# An antibody Fv against a Brachybacterium Lrp/AsnC family regulator

A helix that mixes acidic, basic and aliphatic side chains poses a chemical problem: a binder must cover its nonpolar patches without leaving the neighbouring charges buried and unpaired. Such a helix, with an adjoining loop and strand, formed the site on this target, an Lrp/AsnC family transcriptional regulator from Brachybacterium (possibly one domain of it). All structures and changes in binding came from a computational model, and none was measured.

Target: MIVGFTVRVRDYAEASTVRATSFIEVEGRSTDRVIVQLRGFPEIQALHTTNGGWDLVAEIACPDLPAFDDVLRRIRSLDGVVNSETSLLLSSVLR

Starting Fv: VH: EVQLQESGPGLVKPGGSLSLSCAASGFTFSDSFMSWVRQTPERGLEWVAYILTNGATRYAPSTVKGRFTVSRDNAKNTLYLQMNSLTSEDTAVYYCAAEISPTKPYLYYWGQGTLVTVSS VL: DIQMTQSPASLSASVGDRVTITCRASENVRYLLAWYQQKPGKSPKLLVYNADKLEEGVPSRFSGSGSGTDFSLTISSLQPEDFATYYCQHAFKTPWTFGSGTKLEIK

In silico complex, binder last:
């Protein structure tokens, strides 16, 4: 499958077999800067602000585990990200 | 200098389809996130969609309603908008626009706009 | 969707006047807000980004302020070339939305 070149290309998420949820902690006043940076991640299907101990929640879809590892490293490398905790989704038990 | 040039104006009947293109020069197109924005006197400016450098897209769902597709050809420095099932509410001036940095999600470069008219 | 309410819808002022245009978001957009200027027959031009950062090449008489839901654009000494319509736009979440515009007329 070709991603991102022709008149019509399948949605990146439709080709993906690995799904995860990432909880992201940002330092102080960095939430807006981190949101802007995460917008450029095609792997992120949805991004939410949240209350409590985490600041952001990202829904992730990737084609394989090497791509998943890469997106985790890229998230943790963002300026303003203190920590992240990501859970790989194994089975859907209710839909 | 930087130029974004939309395809010429279009007239189409309700229910019809139209493809717009936007030719870019004077900047590194393949490094830029691109948007389509439309404008009417009644509704003002409406963001339609953006597309990332790798082709991933996000749309304004209430505006697009699944009828529009954005694509890009980085080798030809061209942005595209395919519009289907058009209604009179889609009559507007359509702009292509570019961001200059992934960290500044604002539209720095704009085309001159092209009028799309949907009428019987 | 986040609604952006601009006020006033139109304004007449004299050269040299100080004018202020306001923009209110229906939800907290933090500082992710821009101001654009559009002259008749032309496309919009970015003036201010991130609520208060002046884009390169924009005259220093323009300034932006605010965060959260309430924002303003001020022109400290109005010049004849400032005749235009001004729009705010948030970039907090999709869809991005614009204000309805403020038309500024120079007497």
């Amino acid at each position: 499958m070709i991603v991102g070149f022709t008149v019509r290309v399948r949605d990146y998420a439709e080709a993906s077999t690995v799904r995860a949820t990432s909880f992201i902690e940002v330092e102080g006043r960095s939430t807006d800067r981190v949101i802007v940076q995460l917008r450029g991640f095609p792997e992120i299907q949805a991004l939410h602000t949240t209350n409590g101990g985490w600041d952001l929640v990202a829904e992730i879809a990737c084609p394989d585990l090497p791509a998943f590892d890469d997106v985790l490293r890229r998230i943790r490398s963002l300026d303003g990200v203190v920590n992240s905790e990501t859970s790989l989704l194994l089975s859907s038990v209710l839909r | 200098e930087v130029q974004l040039q939309e395809s010429g104006p279009g007239l189409v009947k309700p229910g019809g389809s139209l493809s717009l293109s936007c030719a870019a020069s004077g900047f590194t197109f393949s490094d830029s996130f691109m948007s389509w924005v439309r404008q009417t006197p009644e509704r003002g400016l409406e963001w339609v969609a953006y597309i990332l450098t790798n082709g991933a897209t996000r749309y304004a769902p209430s505006t697009v309603k699944g009828r529009f597709t954005v694509s890009r050809d980085n080798a030809k420095n061209t942005l595209y908008l395919q519009m289907n099932s058009l209604t009179s509410e889609d009559t507007a001036v359509y702009y292509c626009a570019a961001e200059i940095s992934p960290t500044k999600p604002y539209l720095y470069y704009w085309g001159q706009g092209t009028l799309v008219t949907v009428s019987s | 969707d986040i609604q952006m309410t601009q006020s006033p819808a139109s304004l007449s002022a004299s050269v040299g006047d100080r004018v202020t245009i306001t923009c209110r978001a229906s939800e907290n957009v933090r500082y992710l807000l821009a101001w654009y200027q559009q002259k008749p027959g032309k496309s919009p031009k970015l003036l201010v980004y991130n609520a208060d950062k002046l884009e390169e090449g924009v005259p220093s008489r323009f300034s932006g302020s605010g965060s959260g839901t309430d924002f303003s654009l001020t022109i400290s000494s109005l010049q004849p070339e400032d005749f235009a319509t001004y729009y705010c736009q948030h970039a907090f979440k999709t869809p991005w939305t614009f204000g309805s515009g403020t038309k500024l007329e120079i007497k």

Heavy and light chain residues carry the prefixes H: and L:, target residues carry none, and numbering is sequential along each chain. Each variant was compared with the parent, the best design up to that point.

## CDR-H2 and the end of the helix

The first variant combined H:N54H with L:Y31D. H:Asn54 had rested against Pro42, and the backbone of L:Tyr31 had hydrogen-bonded to Asp32. Computed binding went down sharply, and the model could not place the Fv reliably. An aspartate beside Asp32 may have been repelled, although the swaps were not separated.

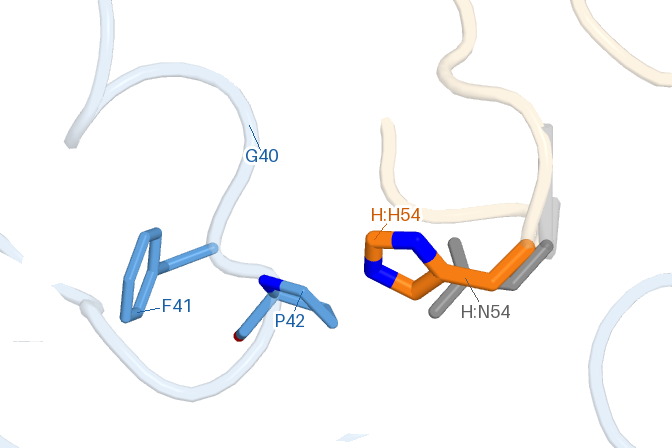
H:N54H overlaid on the parent's pose near Gly40, Phe41 and Pro42, with the old side chain gray, the new one orange and the target blue. Dashes in these pictures mark polar contacts in a single prediction; the text follows the consensus of the predictions, so the two can differ.

H:F33Y and H:A56V replaced residues that touched Gly40 and Pro42, respectively. This variant scored far above the parent and succeeded it. The Fv shifted, with H:Tyr33 meeting Arg39 and H:Val56 staying on Pro42. H:Leu52 left Gly40 and Pro42, while H:Asn54 and H:Arg58 gained hydrogen bonds to the backbone of Gly40 and Arg39, respectively. The pair probably seated CDR-H2 better against the end of the helix.

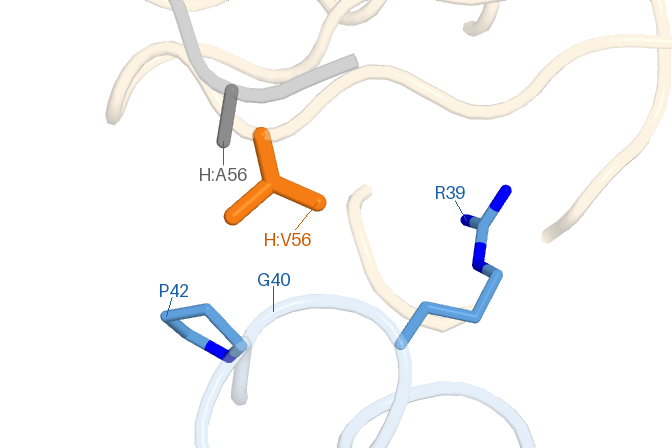
H:A56V with Arg39, Gly40 and Pro42, the old binder overlaid on the new pose.

## The CDR3 loops and their neighbours

Next came H:G55Q, H:T103D and L:W96Y. H:Gly55 had no lasting contact, H:Thr103 lay against Arg33 and Gln37, and L:Trp96 now only grazed Arg39. Predicted affinity rose, and all three swaps were kept. H:Gln55 stayed clear of the target, L:Tyr96 grazed Arg39, and H:Asp103 retained Arg33. In the shifted pose, H:Arg58 gained contact with Arg39 and a hydrogen bond to the Phe41 backbone. An acid near Arg33 plausibly helped, though no salt bridge appeared.

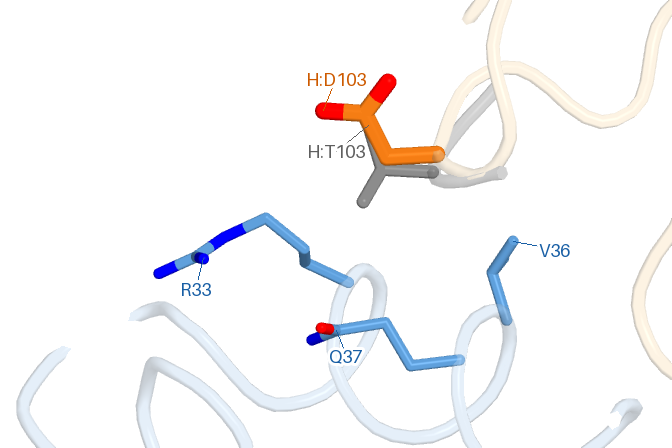
H:T103D with Arg33, Val36 and Gln37.

H:V56A and L:Y96W restored starting residues at positions facing Pro42 and Arg39, and were joined by L:A91S, at a position without steady contact. The variant came out far behind in the prediction. L:Trp96 lay more fully against Arg39, but H:Ala56 hardly reached Pro42, and both H:Leu52 and H:Arg58 lost Arg39. This suggested that the seating of CDR-H2 mattered more than extra aromatic contact.

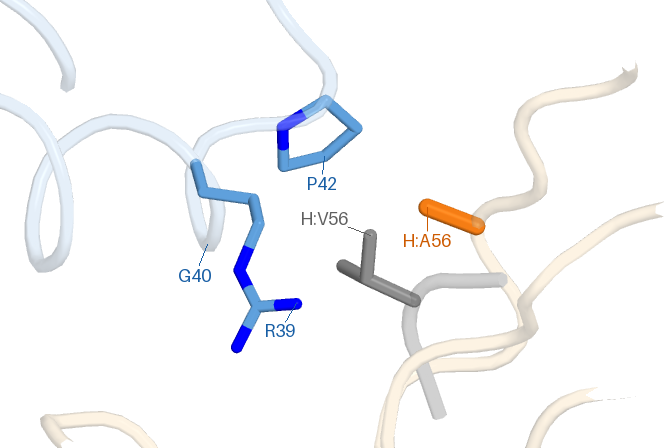
H:V56A with Arg39, Gly40 and Pro42.

H:R58D changed the residue bonded to the backbone of Arg39 and Phe41, and H:P105T changed a proline resting on Val36. Predicted affinity fell steeply, and no dependable pose emerged. Aspartate cannot donate hydrogen bonds to backbone carbonyls as arginine can, and losing the proline may also have loosened CDR-H3.

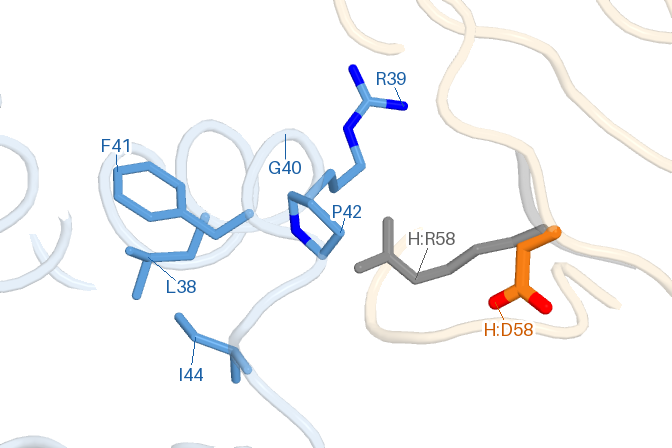
H:R58D overlaid on the parent's pose near Arg39, Phe41, Pro42 and Ile44.

## Around Arg39 and Asp32

H:Y50E and H:P102E put acids where a tyrosine had leaned on Arg39 and a proline's backbone had hydrogen-bonded to it. The variant was predicted to bind much worse. H:Glu50 did form a salt bridge with Arg39, but H:Glu102 only brushed Val36, H:Asp103 left Arg33, and H:Arg58 lost its bond to Phe41. With H:Glu99 already serving Arg39, more charge probably could not replace the aromatic ring.

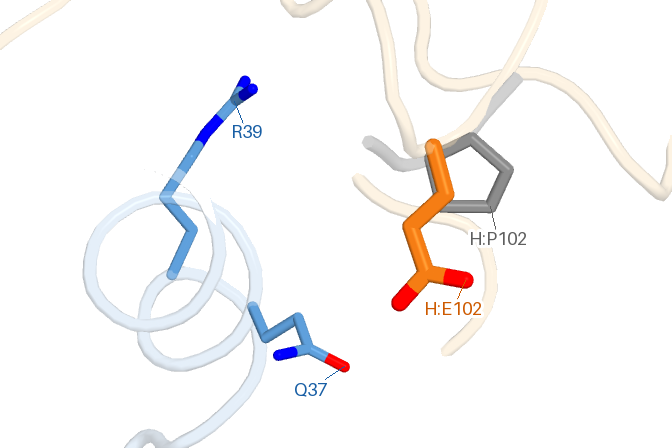
H:P102E with Gln37 and Arg39.

H:Y50I altered the same tyrosine beside Arg39, while L:L32T shortened a leucine spanning Asp32 and Val36. Computed binding went down by a wide margin, leaving the pose uncertain. Both smaller, branched side chains may have covered the helix less well.

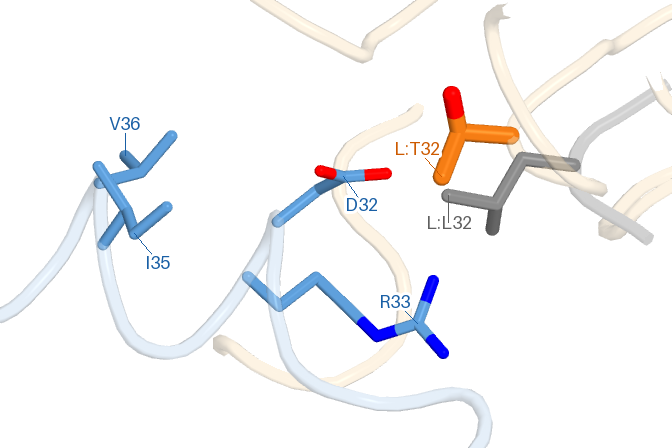
L:L32T with Asp32, Arg33, Ile35 and Val36.

Another variant carried H:E99F, L:R30Q and L:L32K. H:Glu99 and L:Arg30 had formed salt bridges with Arg39 and Asp32, respectively, and L:Leu32 had touched Asp32 and Val36. It scored far below the parent, with no trustworthy placement. Removing those ion pairs while putting a charge beside Val36 offered several possible causes.

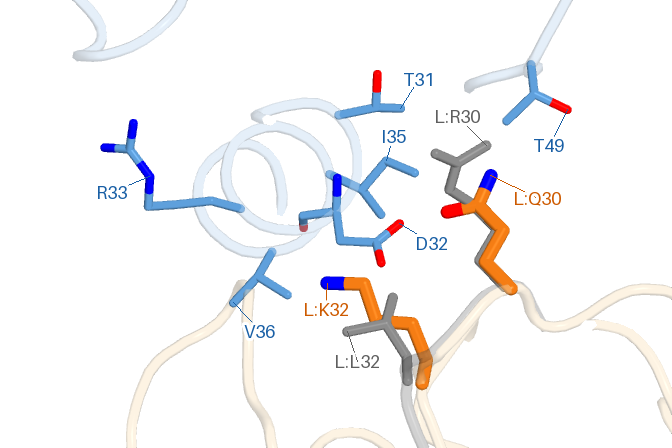
L:R30Q and L:L32K overlaid on the parent's pose near Thr31, Asp32, Ile35 and Val36.

H:Y50T took the ring away from Arg39, and L:F92Y added a hydroxyl to the ring touching Thr49. Predicted affinity fell a long way. H:Thr50 made no lasting contact, L:Tyr92 moved to Ile35, and H:Asn54 lost its bond to Gly40. H:Leu52 and H:Arg58 also stopped resting on Arg39, suggesting that the tyrosine had helped organize its neighbours.

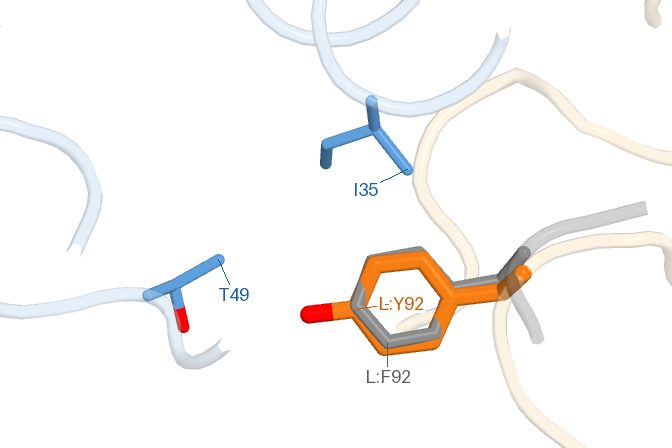
L:F92Y with Ile35 and Thr49.

## CDR-L1 and the heavy chain loops

H:V56R replaced the valine on Pro42, and L:R30Y replaced the arginine that touched Thr31 and paired with Asp32. The variant came out well behind in the prediction and could not be positioned with confidence. Tyrosine cannot form that salt bridge, and a long cation probably suited the proline ring poorly.

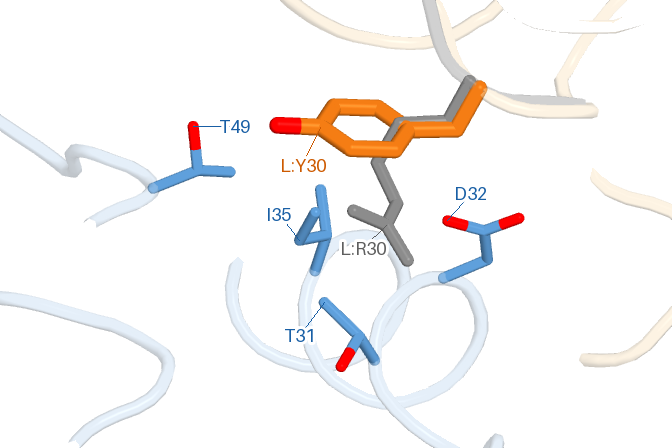
L:R30Y overlaid on the parent's pose near Thr31, Asp32, Ile35 and Thr49.

H:Y33H and L:Y31K exchanged two tyrosines, the first lying against Arg39 and the second by now only skimming Asp32. Computed binding went up, and this variant became the parent. H:His33 touched Arg39 only lightly, and H:Pro102 lost its backbone bond to that residue, but L:Lys31 restored the backbone hydrogen bond to Asp32. Positive charge near Asp32 may have helped, consistent with the earlier L:Y31D result, although neither swap was tested alone.

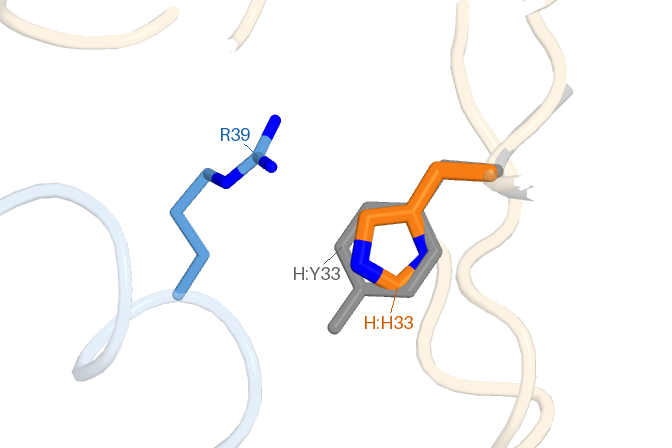
H:Y33H with Arg39.

H:N54Y altered the asparagine bonded to the Gly40 backbone, and H:P102V altered a proline in light contact with Val36 and Arg39. The variant scored below the parent. H:Val102 kept those faint contacts, whereas H:Tyr54 merely grazed Gly40. The missing hydrogen bond was a likely cost.

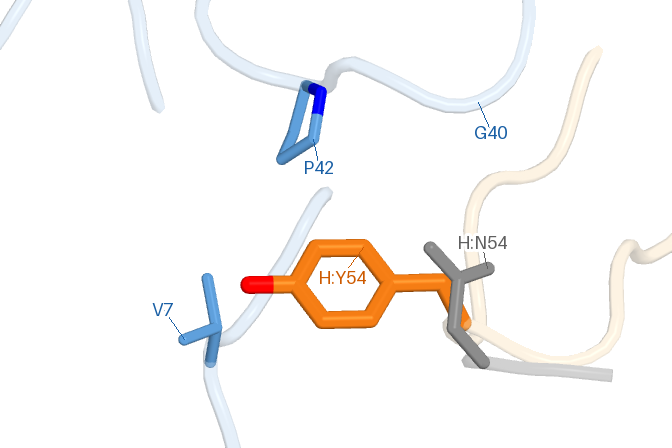
H:N54Y with Val7, Gly40 and Pro42.

H:R58E reversed the charge of the residue bonded to the Arg39 backbone, while H:P102Y enlarged the proline skimming Val36 and Arg39. The variant was predicted to bind far worse, and its pose was unresolved. As with aspartate earlier, an acid at this position presumably could not stand in for a hydrogen bond donor.

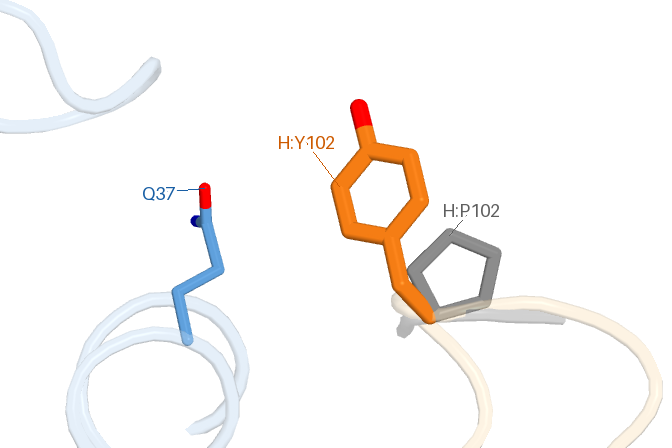
H:P102Y overlaid on the parent's pose near Gln37.

H:Y50G, H:N54G and L:R30S trimmed the side chains engaging Arg39, Gly40 and Asp32, respectively. Computed binding went down heavily, with no reliable arrangement of the complex. The variant had probably given up too much at both ends of the helix.

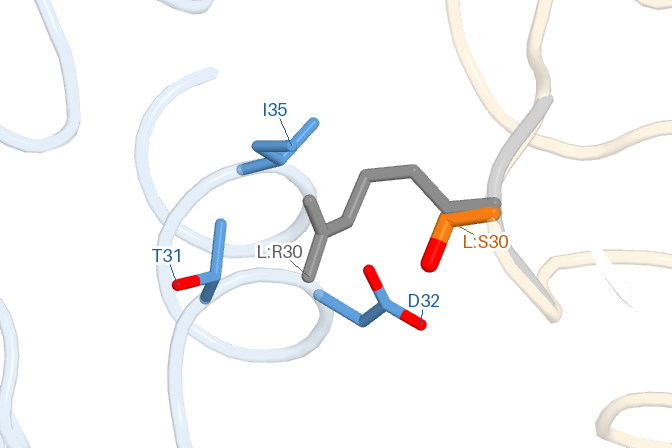
L:R30S overlaid on the parent's pose near Thr31, Asp32 and Ile35.

## The Pro42 loop and the helix face

H:H33F returned phenylalanine to a position just touching Arg39, and H:V56K put lysine in place of the valine on Pro42. Predicted affinity fell markedly. H:Lys56 still reached Pro42, but H:Phe33 settled on Gly40, as at the start. H:Tyr50 and H:Leu52 lost Arg39, and H:Asn54 lost its hydrogen bond. Either swap could have displaced the heavy chain.

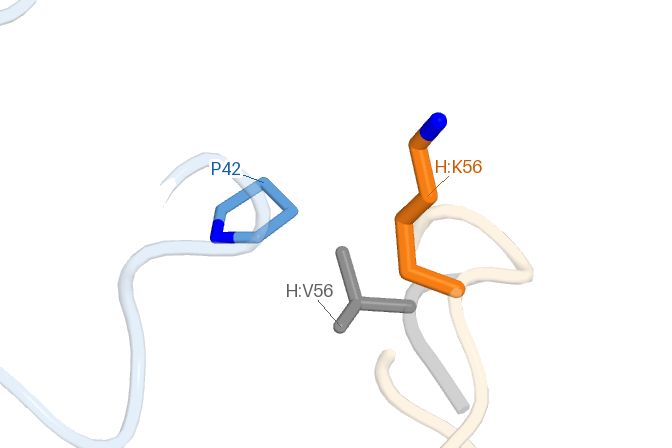
H:V56K with Pro42, the old binder overlaid on the new pose.

H:N54Q lengthened the residue bonded to Gly40, L:L32I reshaped the one on Asp32 and Val36, and L:Y96L removed a ring grazing Arg39. The variant scored far below the parent. L:Ile32 added contact with Ile35, and the L:Ala91 backbone bonded to Arg39. However, H:Gln54 disengaged, H:Tyr50 and H:Leu52 left Arg39, and H:Arg58 lost its backbone bond. The light chain's gains apparently did not offset these losses.

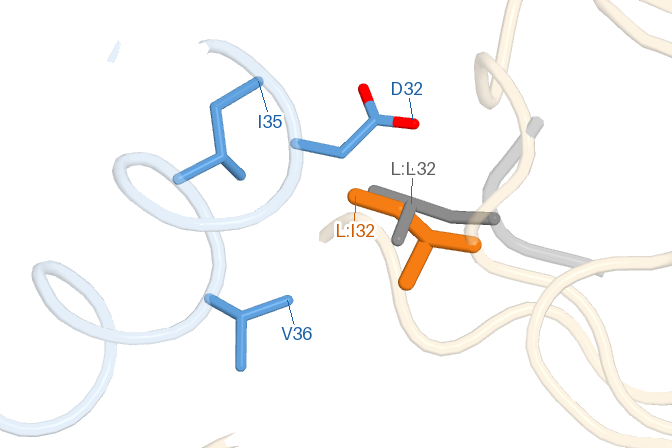
L:L32I with Asp32, Ile35 and Val36.

H:Y50N, H:P105R and L:R30K changed residues contacting Arg39, Val36 and Asp32, respectively. The variant came out far behind in the prediction, and the model found no convincing pose. Lysine preserved the charge opposite Asp32, so the lost ring or the arginine beside Val36 may have mattered more, though this was not resolved.

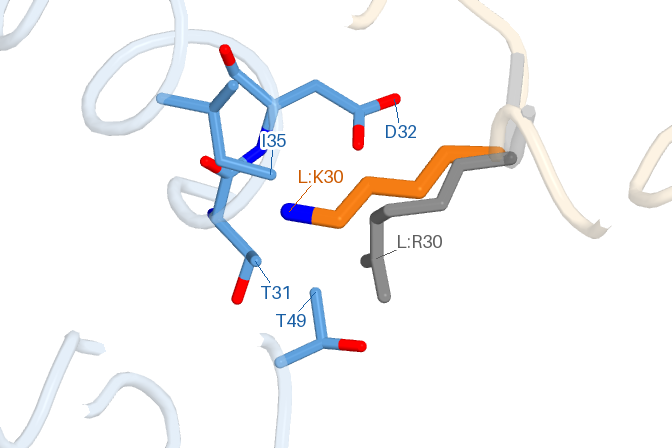
L:R30K overlaid on the parent's pose near Thr31, Asp32, Ile35 and Thr49.

## What the site asks of a binder

The best design was the variant that introduced H:Y33H and L:Y31K. Relative to the start, it carried H:F33H, H:G55Q, H:A56V, H:T103D, L:Y31K and L:W96Y. It was predicted to bind far better, with a confidently modelled interface.

Final Fv: VH: EVQLQESGPGLVKPGGSLSLSCAASGFTFSDSHMSWVRQTPERGLEWVAYILTNQVTRYAPSTVKGRFTVSRDNAKNTLYLQMNSLTSEDTAVYYCAAEISPDKPYLYYWGQGTLVTVSS VL: DIQMTQSPASLSASVGDRVTITCRASENVRKLLAWYQQKPGKSPKLLVYNADKLEEGVPSRFSGSGSGTDFSLTISSLQPEDFATYYCQHAFKTPYTFGSGTKLEIK

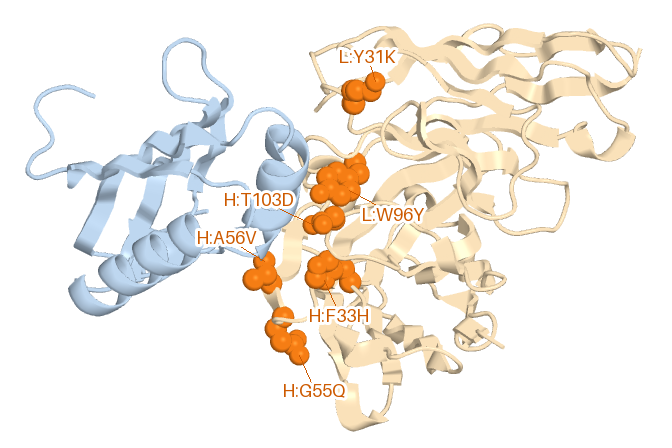
The final complex, with the target pale blue, the binder pale orange and side chains that differ from the start as orange spheres.

Because swaps always came in groups, preferences at single positions remained inferences. The predictions favored enclosing Arg39 with an aromatic ring at H:Tyr50, an aliphatic side chain at H:Leu52 and an acid at H:Glu99. They also favored hydrogen bond donors of suitable reach, H:Asn54 and H:Arg58, for the backbone of Gly40 and Arg39.

Nonpolar side chains suited the surrounding surfaces: H:Val56 on Pro42, H:Pro105 and L:Leu32 on Val36, and L:Phe92 on Thr49. Opposite charges were favored along the helix, with L:Arg30 and L:Lys31 near Asp32 and H:Asp103 near Arg33.

The predictions argued against losing the H:Tyr50 ring, replacing H:Asn54 or L:Arg30, putting acids in place of H:Arg58 or L:Lys31, and setting long cations against Pro42 or Val36. Even a new salt bridge did not raise predicted affinity when the contacts around it were disturbed.